# Changing a nanobody against a PepSY domain-containing protein

The target is a PepSY domain-containing protein from Alphaproteobacteria.

Target sequence: MSTAVFGLFSSFGGLVANAQTSDVEDVKNLLAAQVRDQGHTCDEPQSATKEENLSKPDEEVWDLECEDATYRVKLVPDMAAEIEKIE

Starting nanobody, numbered sequentially along the chain: QVQLQESGGGLVQSGGSLRLSCAASRNLSLYIWMGWYRQAPGNQRELVASINVVGSTYYVDSVKGRFTISRDIAENTVYLQMNSLNPEDTAVYYCKGHMLEDGRFRSYWGKGTQVTVSS

All structures and changes in binding described here are computed predictions, not measurements.

1. In the binder's CDR3, R104 hydrogen-bonds to the backbone of target D78. Is the R104L variant predicted to bind more tightly than the starting nanobody? Result: Yes, far more tightly. L104 gives up the hydrogen bond and rests against target M79 and A80, a nonpolar patch that probably suits leucine better than a charged side chain. Binder I32 also gains contact with target L30, while binder F105 loses target P77. R104L enters the parent sequence, on which the next variant is built.

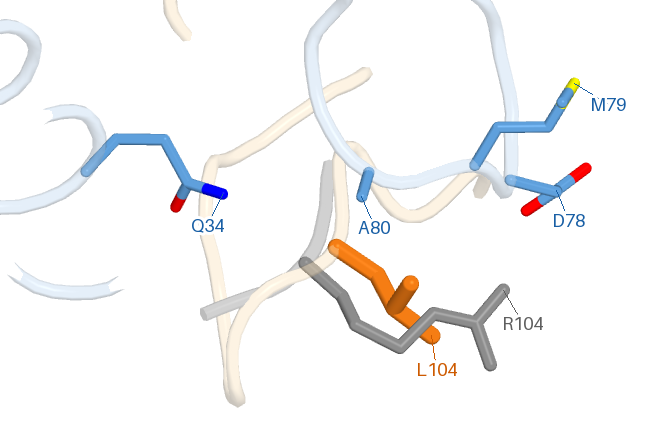
R104L beside target Q34, D78, M79 and A80, with the old side chain gray, the new one orange and target residues blue. Only one of the repeated predictions is pictured each time, with dashes for its possible hydrogen bonds; the text follows the consensus of the predictions, so the two can differ.

2. The backbone of binder G103, in CDR3, hydrogen-bonds to target Q34. Would the G103P variant be expected to lose grip on the target? Result: Yes, its predicted grip loosens greatly. The bond disappears and P103 only grazes target Q34 and A80, although binder I32 gains target L75. Proline lacks an amide hydrogen and restricts the backbone, either of which could spoil the bond.

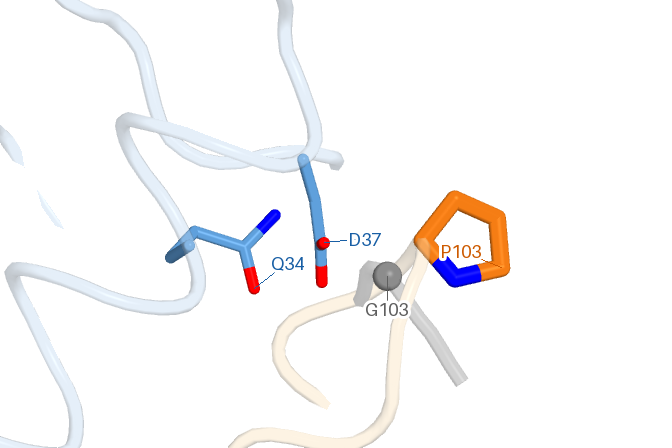
G103P beside target Q34 and D37.

3. Binder S50, in CDR2, makes only glancing contact with target P57. How does S50R rate as a change to binding? Result: Very harmful, the prediction says. The variant cannot be placed reliably on the target, so no contacts explain the loss. Arginine may simply be too large for this spot, despite the acidic target residues nearby.

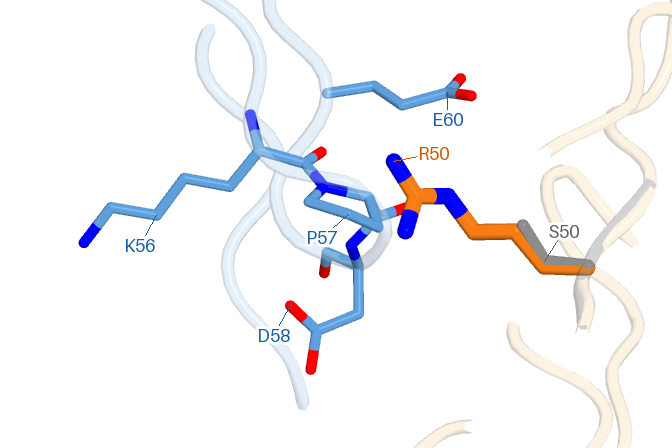
S50R, laid onto the parent's pose, with target K56, P57, D58 and E60.

4. In the binder's CDR1, W33 lies against target P57, D58 and E60 and hydrogen-bonds to the backbone of P57. Is the W33K variant predicted to bind more tightly than the parent sequence? Result: No, far less tightly. No dependable bound arrangement emerges. Lysine complements the loop's negative charge, but probably cannot replace the broad, flat ring of tryptophan and its well-placed hydrogen bond.

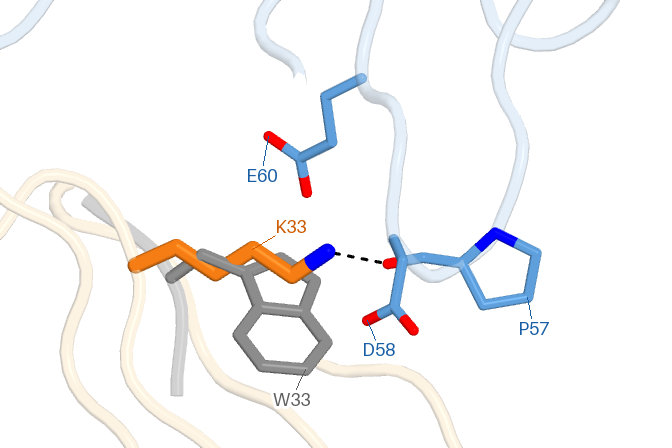
W33K with target P57, D58 and E60.

5. Binder L100, in CDR3, sits against L30, L31 and Q34 on a target helix. If the L100W variant were made, would it lose grip? Result: Yes, its grip is predicted to loosen. W100 keeps target Q34 but trades L30 and L31 for L75, A80 and A81. The new contacts apparently do not repay the loss of leucine's fit against the helix.

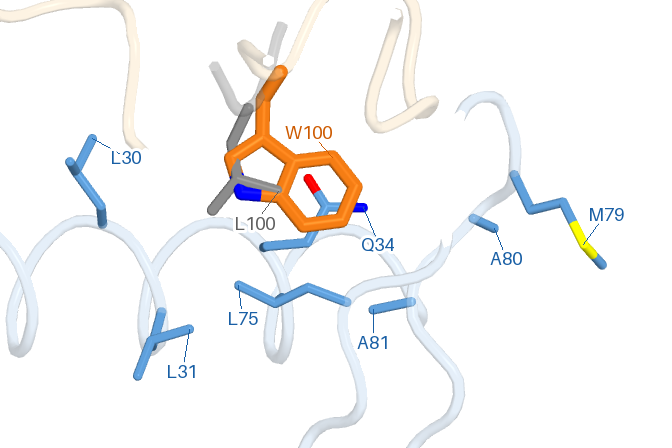
L100W among target L30, L31, Q34, L75, M79, A80 and A81.

6. Binder S107, in CDR3, hydrogen-bonds to target D78 through both its backbone and its side chain. How does S107A rate for binding? Result: Strongly harmful, as modelled. Alanine keeps only the backbone bond. Since the change removes just a hydroxyl, that group's bond to the aspartate is probably important.

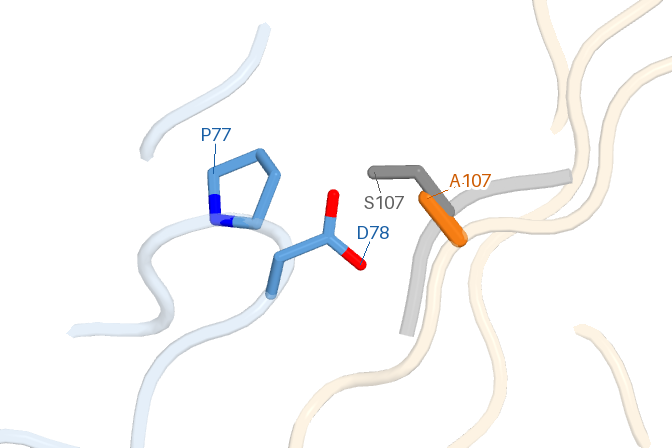
S107A next to target P77 and D78.

7. Binder G103 has no side chain and holds target Q34 through a backbone hydrogen bond. Does the G103F variant bind more tightly than the parent sequence? Result: No, its predicted binding is much weaker. F103 leans on target D37, but the bond to Q34 is gone. An aromatic ring against an acidic residue seems a poor exchange for it.

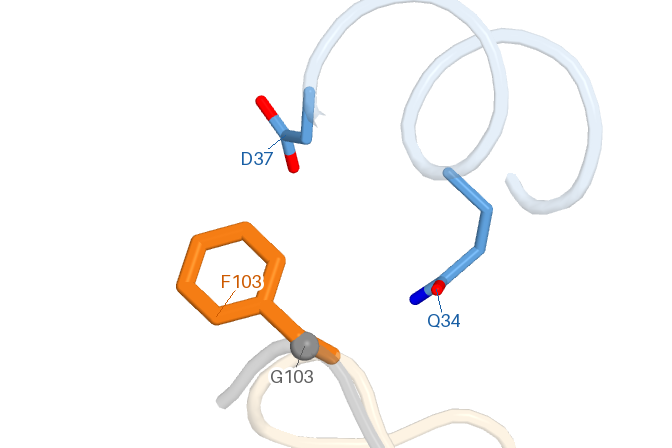
G103F with target Q34 and D37.

8. The small binder residue S50 just brushes target P57. Would the S50F variant lose grip on the target? Result: Yes, its computed grip loosens sharply. F50 presses against P57, and binder I32 and F105 gain target L75 and P77, respectively. However, binder W33 loses target D58, and binder N52 loses both its hydrogen bond and its packing with target E60. Bulk here likely displaces more useful neighbouring contacts.

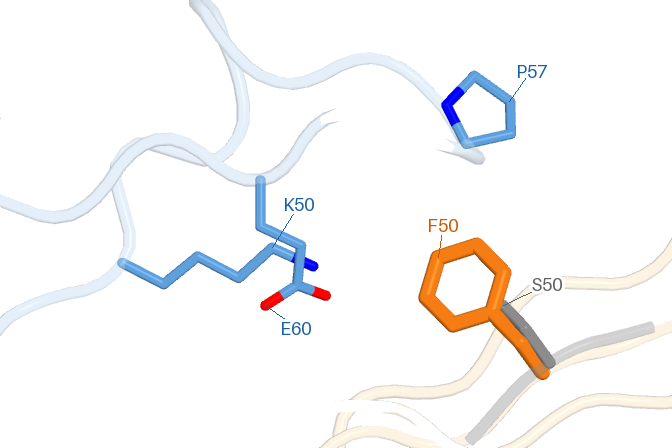
S50F beside target K50, P57 and E60.

9. Binder W33 covers the target loop residues P57, D58 and E60. How does W33D rate as a change to binding? Result: Very harmful, by prediction. The modelled complex is too uncertain to give contacts. Aspartate may be repelled by the acidic loop, but lysine also fares badly, so losing the tryptophan ring is the likelier shared cause.

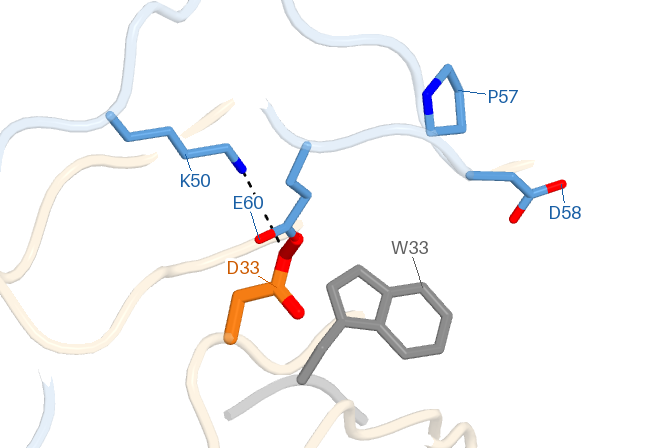
W33D with target K50, P57, D58 and E60.

10. In the binder's CDR2, V54 nestles against target V24 and W62. Is the V54N variant expected to bind more tightly than the parent sequence? Result: No, much less tightly. Its position on the target is uncertain, leaving no contacts to inspect. A polar amide would plausibly pay to shed water beside these hydrophobic residues and get little back.

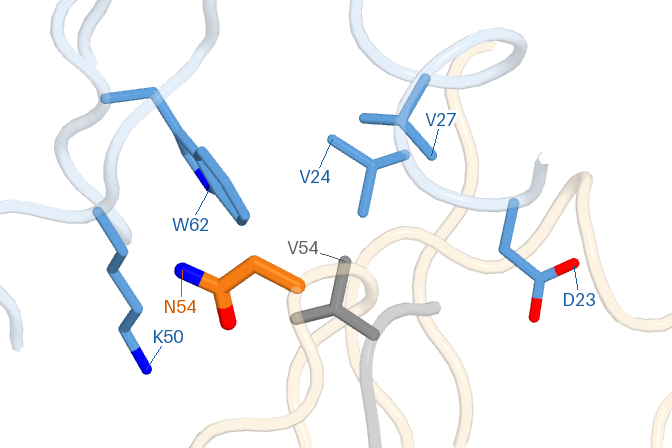
V54N among target D23, V24, V27, K50 and W62.

11. Binder I32, in CDR1, rests on target L30. If the I32V variant were made, would it lose grip? Result: Yes, its predicted grip loosens a great deal. Valine, one carbon smaller, scarcely reaches L30, and binder F105 regains target P77 without rescuing the variant. The position seems to need enough length to meet the target's hydrophobic surface.

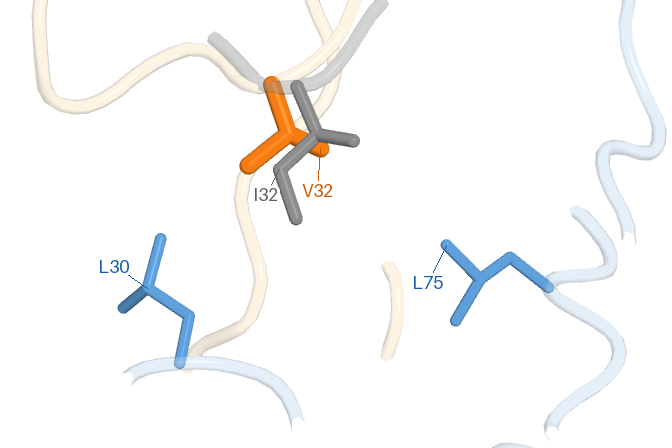
I32V near target L30 and L75.

12. The parent sequence still has G103, with its backbone bond to target Q34. How does G103Y rate for binding? Result: Harmful, according to the prediction. Y103 keeps the bond and adds contact with target D37. The loss is smaller than with proline or phenylalanine, which fits a role for that bond. The remaining penalty suggests that glycine's small size or flexibility matters too.

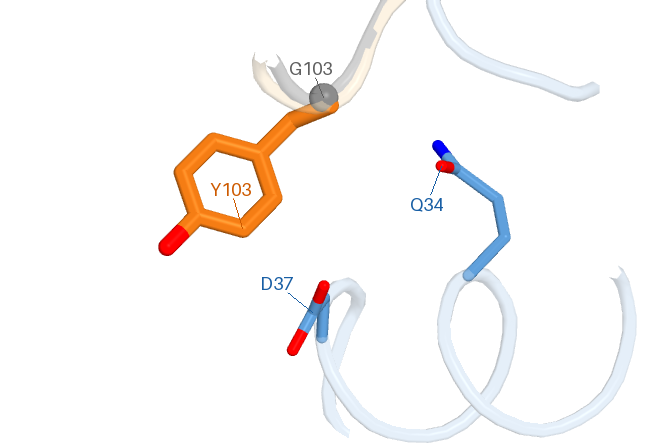
G103Y next to target Q34 and D37.

13. Binder V53, in CDR2, touches D23 and V27 on the target helix. Does the V53I variant bind more tightly than the parent sequence? Result: Yes, it is predicted to bind more tightly. I53 keeps V27 and leaves D23, while binder I32 gains target L75. The extra carbon may improve the hydrophobic fit, though the contacts do not settle this. V53I joins R104L in the parent sequence.

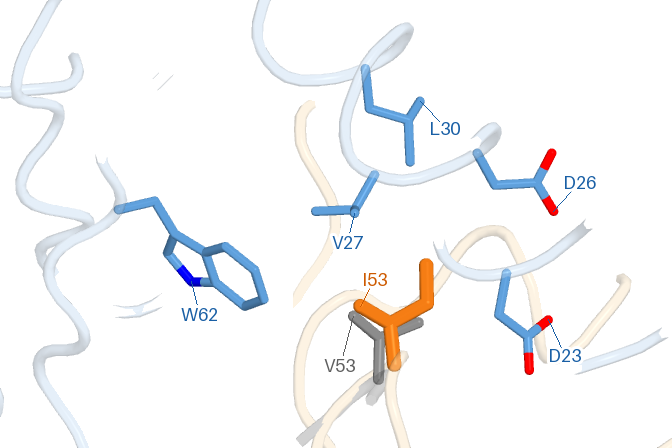
V53I among target D23, D26, V27, L30 and W62.

14. Binder I32 now contacts target L30 and L75. Would the I32F variant lose grip on the target? Result: No, its modelled grip stays about the same. F32 keeps L75, loses L30 and reaches target V27, L31 and W62. There seems to be room for a larger hydrophobic group, but touching more residues brings no clear gain. The parent sequence keeps I32.

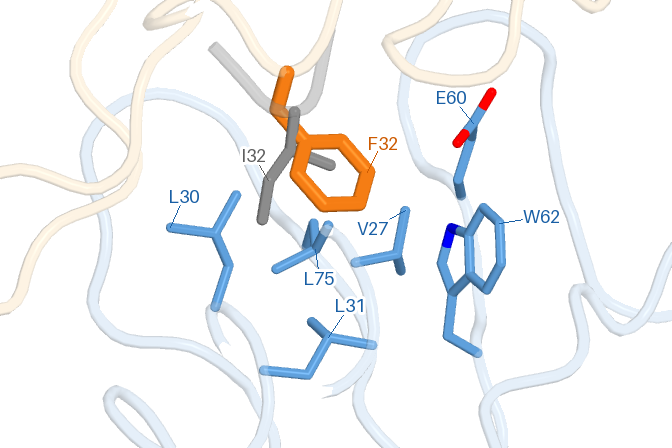
I32F among target V27, L30, L31, E60, W62 and L75.

15. The hydroxyl and backbone of binder S107 both hydrogen-bond to target D78. How does S107D rate as a change to binding? Result: It is predicted to be very harmful. No trustworthy complex is available to show why. Like alanine, aspartate removes the hydroxyl donor, and its negative charge probably repels D78 as well.

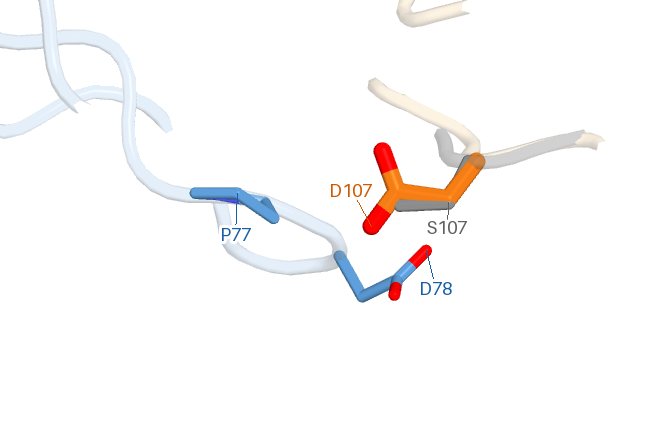
S107D, laid onto the parent's pose, with target P77 and D78.

16. Binder H98, in CDR3, lies against target P77. Is the H98N variant predicted to bind more tightly than the parent sequence? Result: Yes, more tightly. N98 only skims P77, so the contacts do not explain the gain. Perhaps a smaller residue lets the rest of CDR3 settle more comfortably. H98N is carried forward.

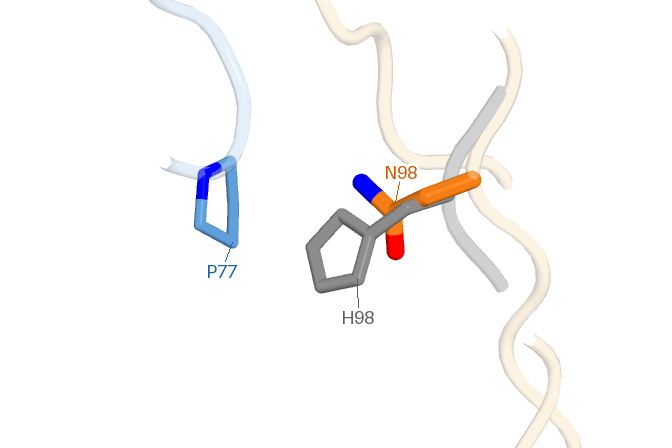
H98N beside target P77.

The best design combines V53I, H98N and R104L. It is predicted to bind far better than the starting nanobody, and its interface is modelled with confidence.

Final sequence: QVQLQESGGGLVQSGGSLRLSCAASRNLSLYIWMGWYRQAPGNQRELVASINIVGSTYYVDSVKGRFTISRDIAENTVYLQMNSLNPEDTAVYYCKGNMLEDGLFRSYWGKGTQVTVSS

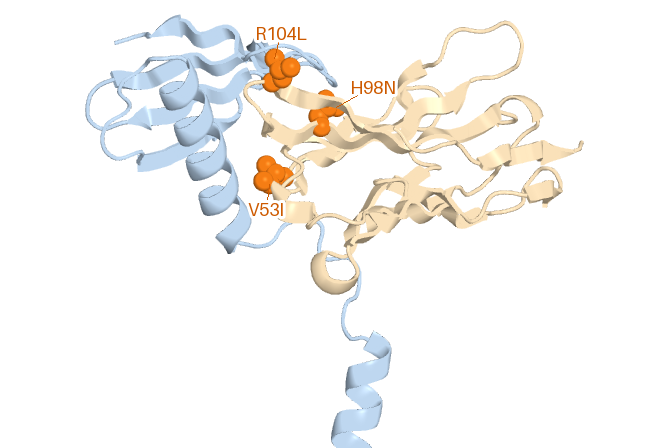
The final complex, with the target pale blue, the binder pale orange and the side chains changed by V53I, H98N and R104L as orange spheres.

Against this target, the predictions favor hydrophobic side chains sized to fit its nonpolar patches. Binder I32 meets target L30 and L75, binder I53 and V54 cover the area around target V24, V27 and W62, and binder L100 lies on target L30 and Q34. Leucine is favored over arginine at binder position 104, beside target M79 and A80.

They also favor keeping specific hydrogen bonds: binder W33 to the backbone of target P57, the backbone of binder G103 to target Q34, and the hydroxyl of binder S107 to target D78. Small polar residues suit binder positions 50 and 98. Binder N52, Y58, R71 and F105 engage target E60, P57, D23 and the L75 to M79 stretch, respectively, though no variant tests them directly.

The predictions disfavor bulk at binder positions 50, 100 and 103, proline at 103, charge at 33, a shorter side chain at 32, a polar amide at 54, and loss of the serine hydroxyl at 107.